Biochemist: Which surface of the target, the putative transcriptional regulatory protein pdtaR from Planctomycetota, does this 81-residue minibinder cover?

The target sequence is: MKRSLRIVIADDEADIRQGFRRLLCKLGCEVVGEAENGRDLIALCAAERPDLVITDVRMPEMSGIEAAKAISKNSAIPVIVVSSYERPDVEDCDFITDFLLKPICITELRAAISKAYDGAF

The starting binder is: SLEEKVKRKALEVLREYGVKPEDAKVIVRIAPGGEIAVEISIKNPDEIPSEENEKKMYARIRQVRKEGEREFAERERAANQ

Structural biologist: The binder's strands and a loop lie against the target helix bearing Asp15, Ile16, Arg22 and Lys26, with the second strand also reaching target Ser84, Tyr85 and Lys102. Its second helix covers the target from Leu101 to Thr107. All structures and outcomes here are computed rather than measured, with each replacement judged by how a prediction model scores the interface.

Biochemist: Taking that design as the baseline, what do S41D, I42L and R65I do together?

Structural biologist: Binder Ser41 touches target Ile16 and hydrogen-bonds to Arg22 and the Asp15 backbone. Binder Ile42 grazes Arg22, and binder Arg65 pairs with target Glu86. The variant is inferior by the score. The binder shifts, with Asp41 pairing with target Arg22, Leu42 grazing Lys26 and Ile65 meeting Pro103, while its first strand loses packing. No single replacement can be blamed.

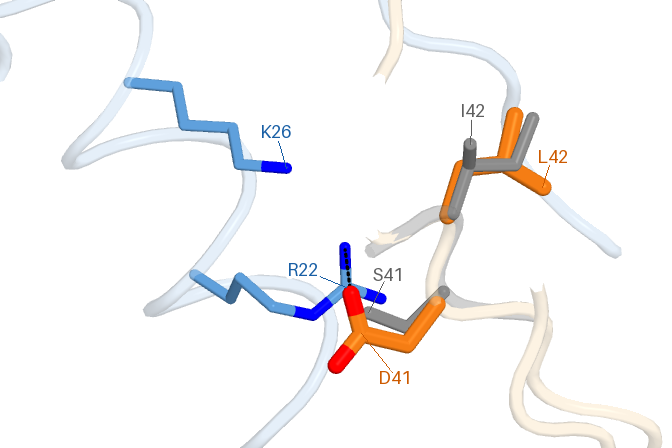
S41D and I42L near target Arg22 and Lys26, with the old binder overlaid on the new pose, old side chains gray, new ones orange and target residues blue. Here and below, any dashes link polar atoms that lie close in one sampled model; the description keeps to bonds found in a majority of the models.

Biochemist: What about E39L, E54I and R65I?

Structural biologist: Binder Glu39 touches target Ile16, hydrogen-bonds to Ser84 and pairs with Lys102, though it lies near the acidic Asp11 and Asp56. Binder Glu54 touches target Cys105 and bonds to the Ile106 backbone, and Arg65 has its Glu86 salt bridge. The combination is predicted to be very harmful. No reliable placement emerges, perhaps because hydrocarbon side chains cannot supply those polar links.

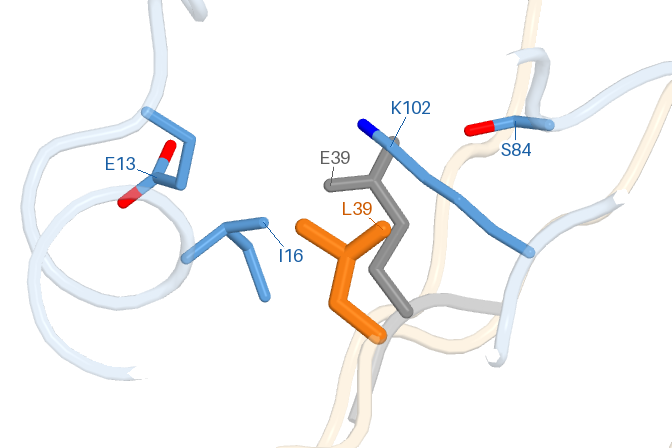
E39L overlaid on the earlier pose, beside target Glu13, Ile16, Ser84 and Lys102.

Biochemist: And Y58V alone?

Structural biologist: Tyr58, on the binder's second helix, rests on target Pro103, Ile104 and Cys105. The replacement is predicted to be harmless. Valine keeps Pro103 and Cys105, suggesting that the ring is dispensable, and binder Glu51 moves from target Thr107 to Ile106 and Arg110. Without a gain, the baseline stays.

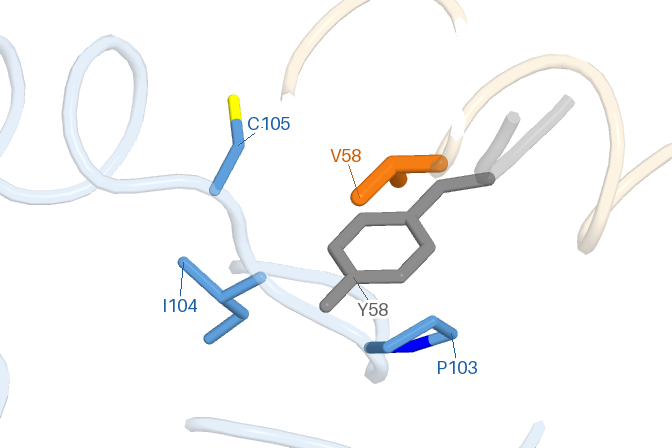
Y58V beside target Pro103, Ile104 and Cys105.

Biochemist: How do E35L, I40L and E51F fare?

Structural biologist: On the binder's second strand, Glu35 pairs with target Arg58 and touches Tyr85, while Ile40 meets target Pro103. Helical Glu51 touches target Thr107. By the score, this variant is far inferior. The leucines keep Tyr85 and Pro103, and Phe51 reaches Ile106 and Thr107, but the Arg58 salt bridge disappears. Losing the acids may matter, although the effects cannot be separated.

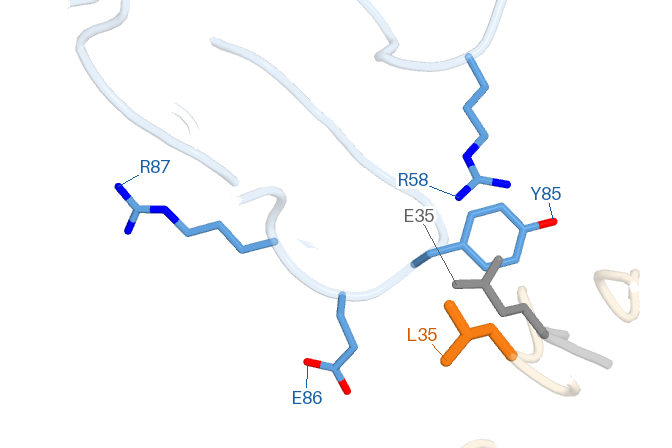
E35L with target Arg58, Tyr85, Glu86 and Arg87.

Biochemist: What happens with P45E, E54Q and Y58V?

Structural biologist: Pro45, in the binder's loop, lies against target Arg22 and Lys26, while Glu54 and Tyr58 cover the target from Pro103 to Ile106. This variant is superior by the score and becomes the baseline, with all three replacements carried forward. Glu45 forms a salt bridge with Lys26, Gln54 keeps the backbone bond and adds packing against Ile106, and Val58 holds Pro103 and Cys105. Binder Glu51 again reaches target Arg110. Since Y58V alone is neutral, the gain probably involves one or both of the others.

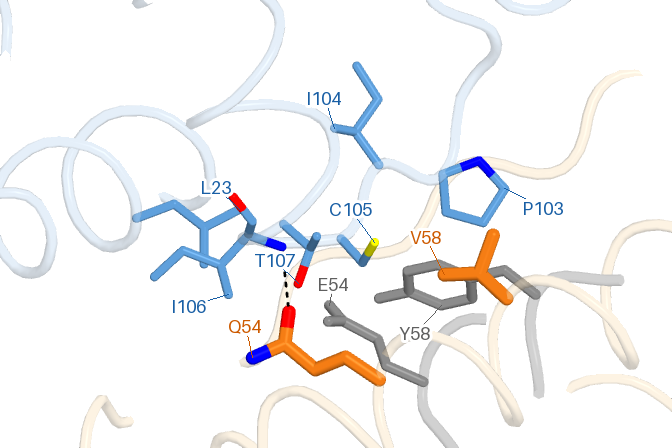
E54Q and Y58V with target Leu23 and Pro103 through Thr107.

Biochemist: From that baseline, what does E51D do?

Structural biologist: Binder Glu51 now touches target Ile106 and pairs with Arg110. Shortening it is predicted to be harmful. Asp51 touches Ile106 and Thr107 but lacks the salt bridge, and binder Glu45 loses packing against target Lys26. The charge is unchanged, so reach seems to matter.

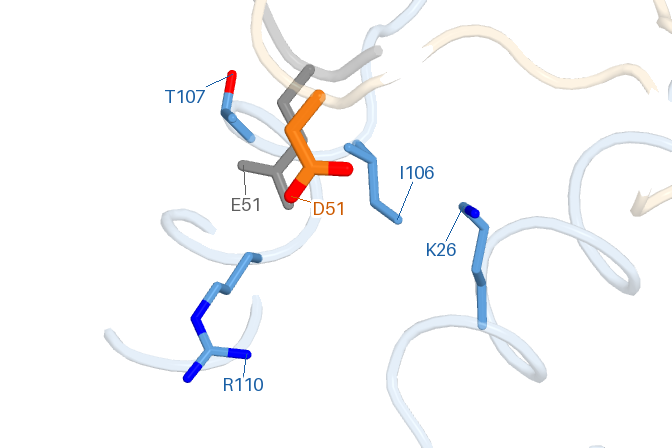
E51D with target Lys26, Ile106, Thr107 and Arg110.

Biochemist: And I40V, S41N and E45I together?

Structural biologist: In the baseline these binder positions meet, respectively, target Pro103, the Asp15 backbone and Ile16, and Lys26. The result is markedly inferior by the score. Val40 retains Pro103, Asn41 bonds to the backbone of target Asp15 and Gly19 but leaves Ile16, and Ile45 trades the Lys26 salt bridge for contact with target Leu23. Extra bulk at 41 or the lost charge pair could be responsible.

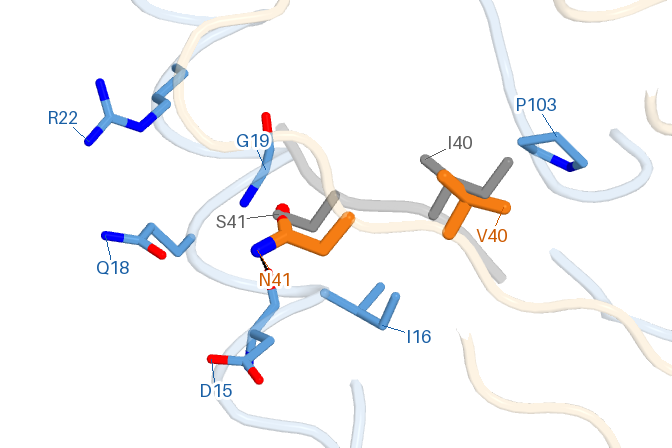
S41N and I40V with target Asp15, Ile16, Gly19, Arg22 and Pro103.

Biochemist: What about reversing a charge with E51K?

Structural biologist: That removes the binder glutamate lying against target Ile106 and Arg110, and it is predicted to be severely harmful. The model cannot place the binder with confidence. Lysine would plausibly repel the arginine that glutamate attracts.

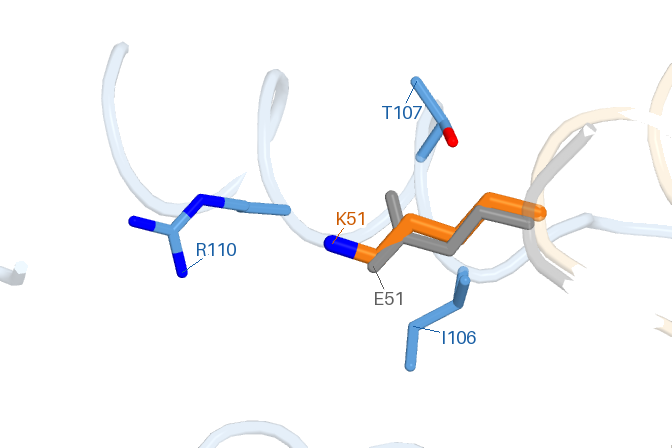
E51K near target Ile106, Thr107 and Arg110.

Biochemist: What does V38I do?

Structural biologist: Val38, on the binder's second strand, only brushes target Lys102 and Pro103. The variant is about level by the score and is not kept. Isoleucine is just as peripheral, so its extra carbon apparently finds nothing useful to touch.

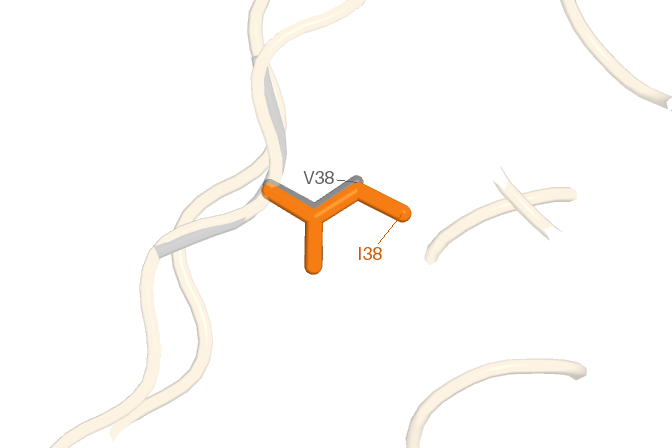
V38I, with no target residue close enough to draw.

Biochemist: And E35M?

Structural biologist: In this baseline, binder Glu35 leans on target Tyr85 without a salt bridge to target Arg58. Methionine is predicted to be harmless, though it is not adopted. It also rests on Tyr85, which suggests that packing here needs no charge.

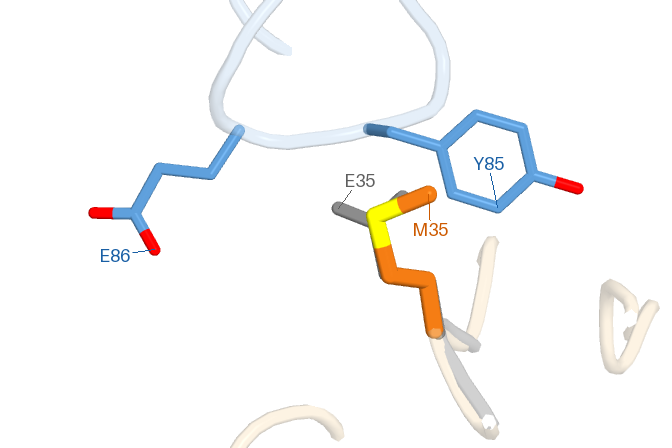
E35M beside target Tyr85 and Glu86.

Biochemist: How does S41K compare?

Structural biologist: Binder Ser41 sits against target Ile16 and bonds to the Asp15 backbone. Lysine is far inferior by the score. No trustworthy arrangement results, probably because a long side chain cannot fit where the strand passes so close to the target helix. Nearby target Arg22 may also repel it.

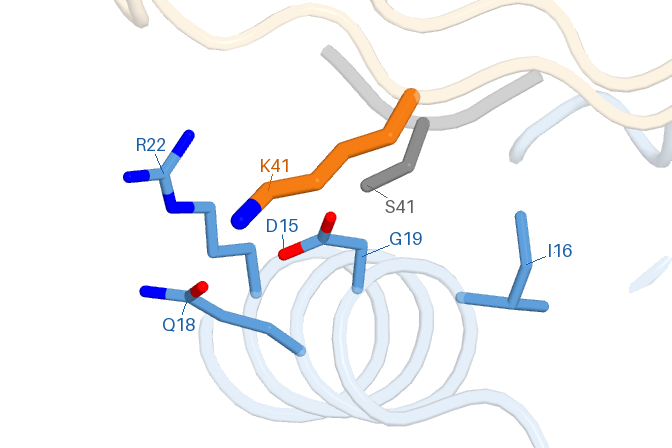
S41K with target Asp15, Ile16, Gln18, Gly19 and Arg22.

Biochemist: What about E51L?

Structural biologist: Binder Glu51 has a hydrophobic neighbor in target Ile106 and a charged partner in Arg110. This replacement is predicted to be very harmful, and it leaves the binder's position uncertain. Leucine might suit Ile106 but cannot pair with arginine. Taken with aspartate and lysine, it implies a need for both negative charge and length.

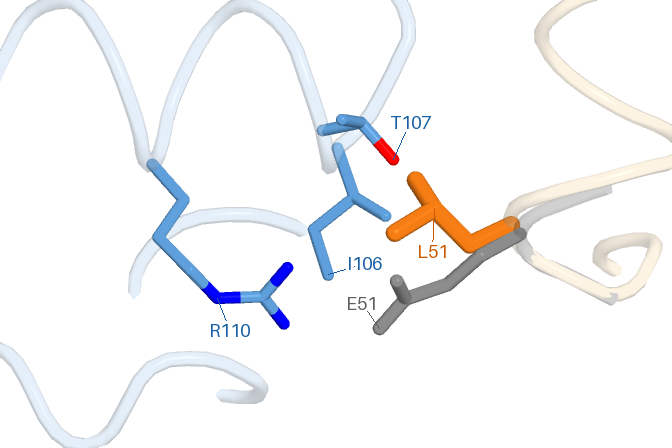
E51L overlaid on the earlier pose, near target Ile106, Thr107 and Arg110.

Biochemist: What does S41D do by itself?

Structural biologist: It replaces the binder serine that contacts target Asp15 and Ile16, and the score rates it greatly inferior. Asp41 gains a salt bridge with target Arg22, but the backbones of binder Ile42 and Lys43 lose their hydrogen bonds to that arginine. It also presses against the like-charged Asp15. A new salt bridge can apparently cost more than it brings.

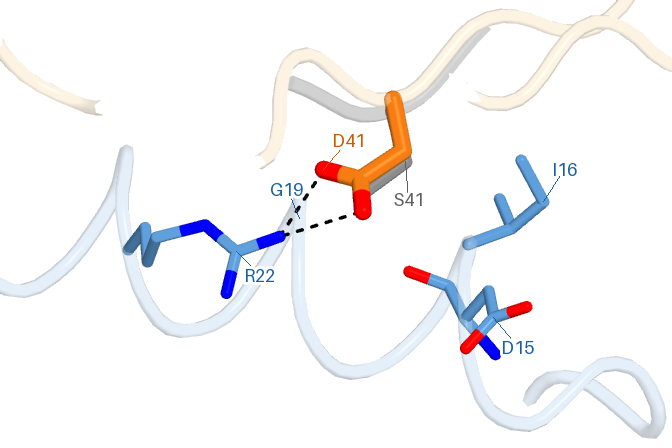
S41D with target Asp15, Ile16, Gly19 and Arg22.

Biochemist: And I36V, S41F and V58D?

Structural biologist: Binder Ile36 skims target Ser84 and Tyr85, Ser41 meets the target helix, and Val58 covers target Pro103 and Cys105. Together the replacements are predicted to be strongly harmful. There is no dependable structure to interpret. A ring crowding position 41 and a charge facing a nonpolar patch are both plausible causes, but neither is isolated.

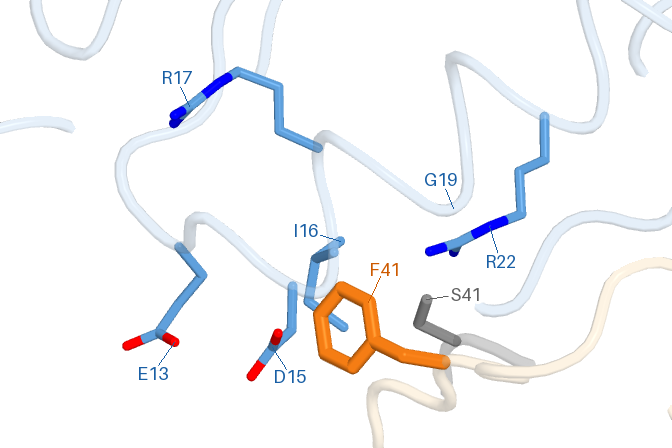
S41F overlaid on the earlier pose, near target Glu13, Asp15, Ile16, Arg17, Gly19 and Arg22.

Biochemist: What follows from Q54D?

Structural biologist: Binder Gln54 touches target Cys105 and Ile106 and hydrogen-bonds to the latter's backbone. The score is essentially unchanged, so glutamine stays. Asp54 gives up the Ile106 packing but keeps Cys105 and the backbone bond. Glutamate makes that bond too, so it may matter more than the exact length or charge.

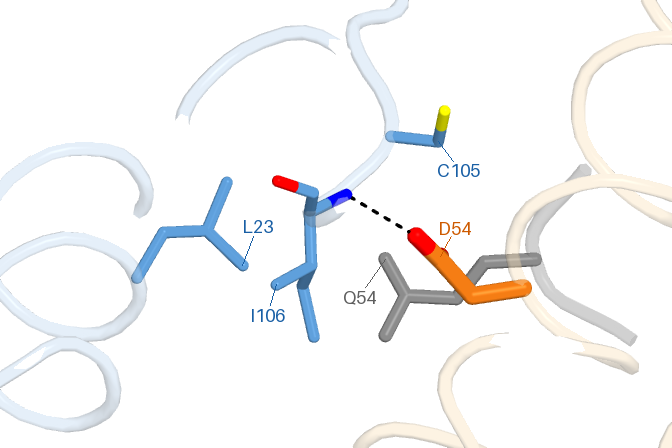
Q54D with target Leu23, Cys105 and Ile106.

Biochemist: How about I27Y, I48E and K55L?

Structural biologist: Ile27, on the binder's first strand, touches target Glu13 and Ile16. Its loop residue Ile48 meets target Leu23, and helical Lys55 meets target Thr107. The set is predicted to be harmless but is not carried forward. Tyr27 keeps Glu13 and bonds to target Asp15, Glu48 pairs with target Arg22 and Lys26, and Leu55 finds target Cys105. The new polar links may merely offset lost packing against Ile16 and Leu23.

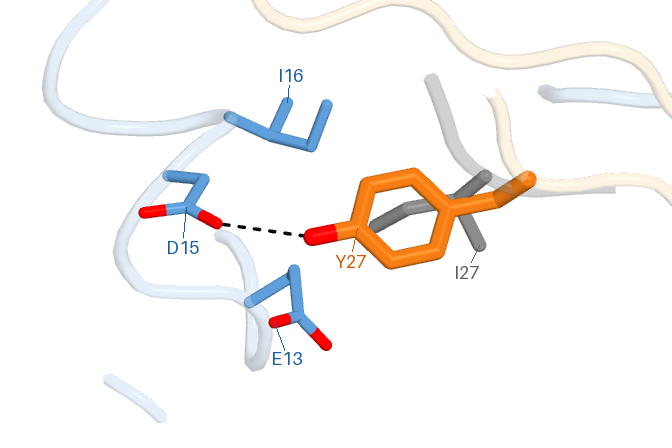
I27Y beside target Glu13, Asp15 and Ile16.

Biochemist: And S41A?

Structural biologist: Binder Ser41 touches target Ile16, and this removes the hydroxyl that bonds to the Asp15 backbone. The replacement is predicted to be helpful and joins the baseline. Ala41 simply keeps the Ile16 contact, so the contacts alone do not explain the gain. Perhaps a methyl group suits this tight spot better than a hydroxyl that must shed its water. Limited room would also explain why every variant with a larger residue here is inferior.

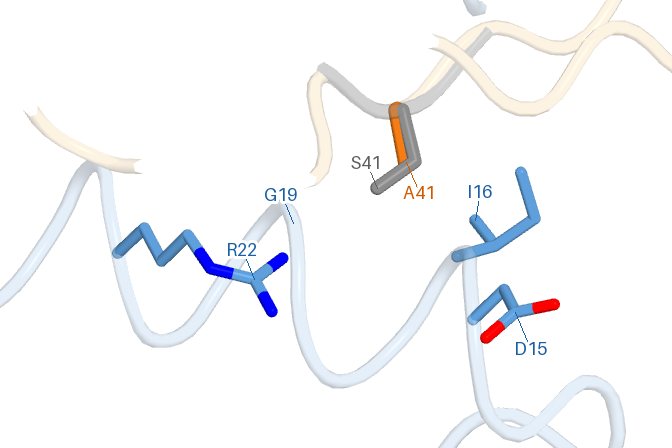
S41A with target Asp15, Ile16, Gly19 and Arg22.

Biochemist: What does V38I do with Ala41 in place?

Structural biologist: Binder Val38 still makes only glancing contact with target Lys102 and Pro103. Again the variant is neither superior nor inferior by the score. Isoleucine remains at the margin of the interface, and valine stays.

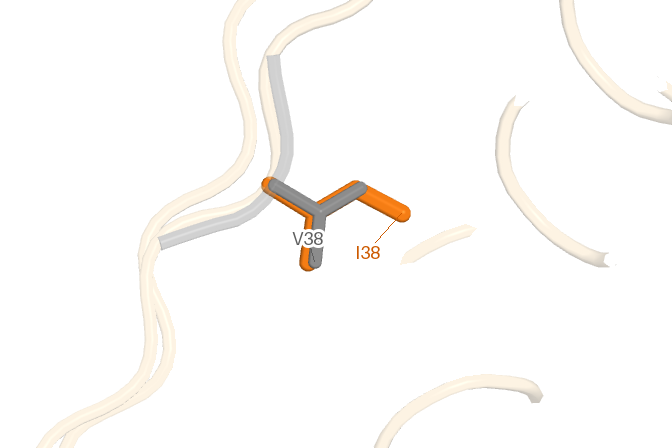
V38I, with no target residue near enough to show.

Biochemist: Which design is best overall?

Structural biologist: The one carrying S41A, P45E, E54Q and Y58V. It is superior to the start by the score, and its interface is confidently predicted.

Its sequence is: SLEEKVKRKALEVLREYGVKPEDAKVIVRIAPGGEIAVEIAIKNEDEIPSEENQKKMVARIRQVRKEGEREFAERERAANQ

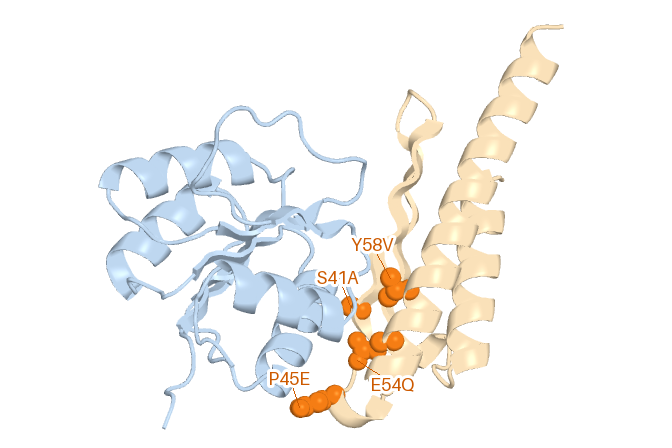
The whole final complex, with the target pale blue, the binder pale orange and side chains that differ from the start as orange spheres.

Biochemist: So what does this target want from a binder?

Structural biologist: The predictions most clearly favor a very small residue at binder position 41, preferably alanine, against target Ile16, and a glutamate at 51 that reaches target Arg110. Along the binder's second helix, they accept a hydrogen-bonding side chain at 54 for the target's Ile106 backbone, and valine or tyrosine at 58 over Pro103 and Cys105.

They also appear to favor binder Glu39 by target Ser84 and Lys102, and Glu45 near target Lys26, although that evidence comes only from combined replacements. Binder Ile40, Ile61 and Arg62 surround target Pro103 in the model but are not tested individually, while positions 35 and 38 tolerate methionine and isoleucine, respectively.

The predictions disfavor bulk or charge at 41 and any shortening, neutralizing or reversal of the acid at 51. They also caution against swapping several polar contacts for hydrophobic ones, or drawing target Arg22 away from the binder's backbone.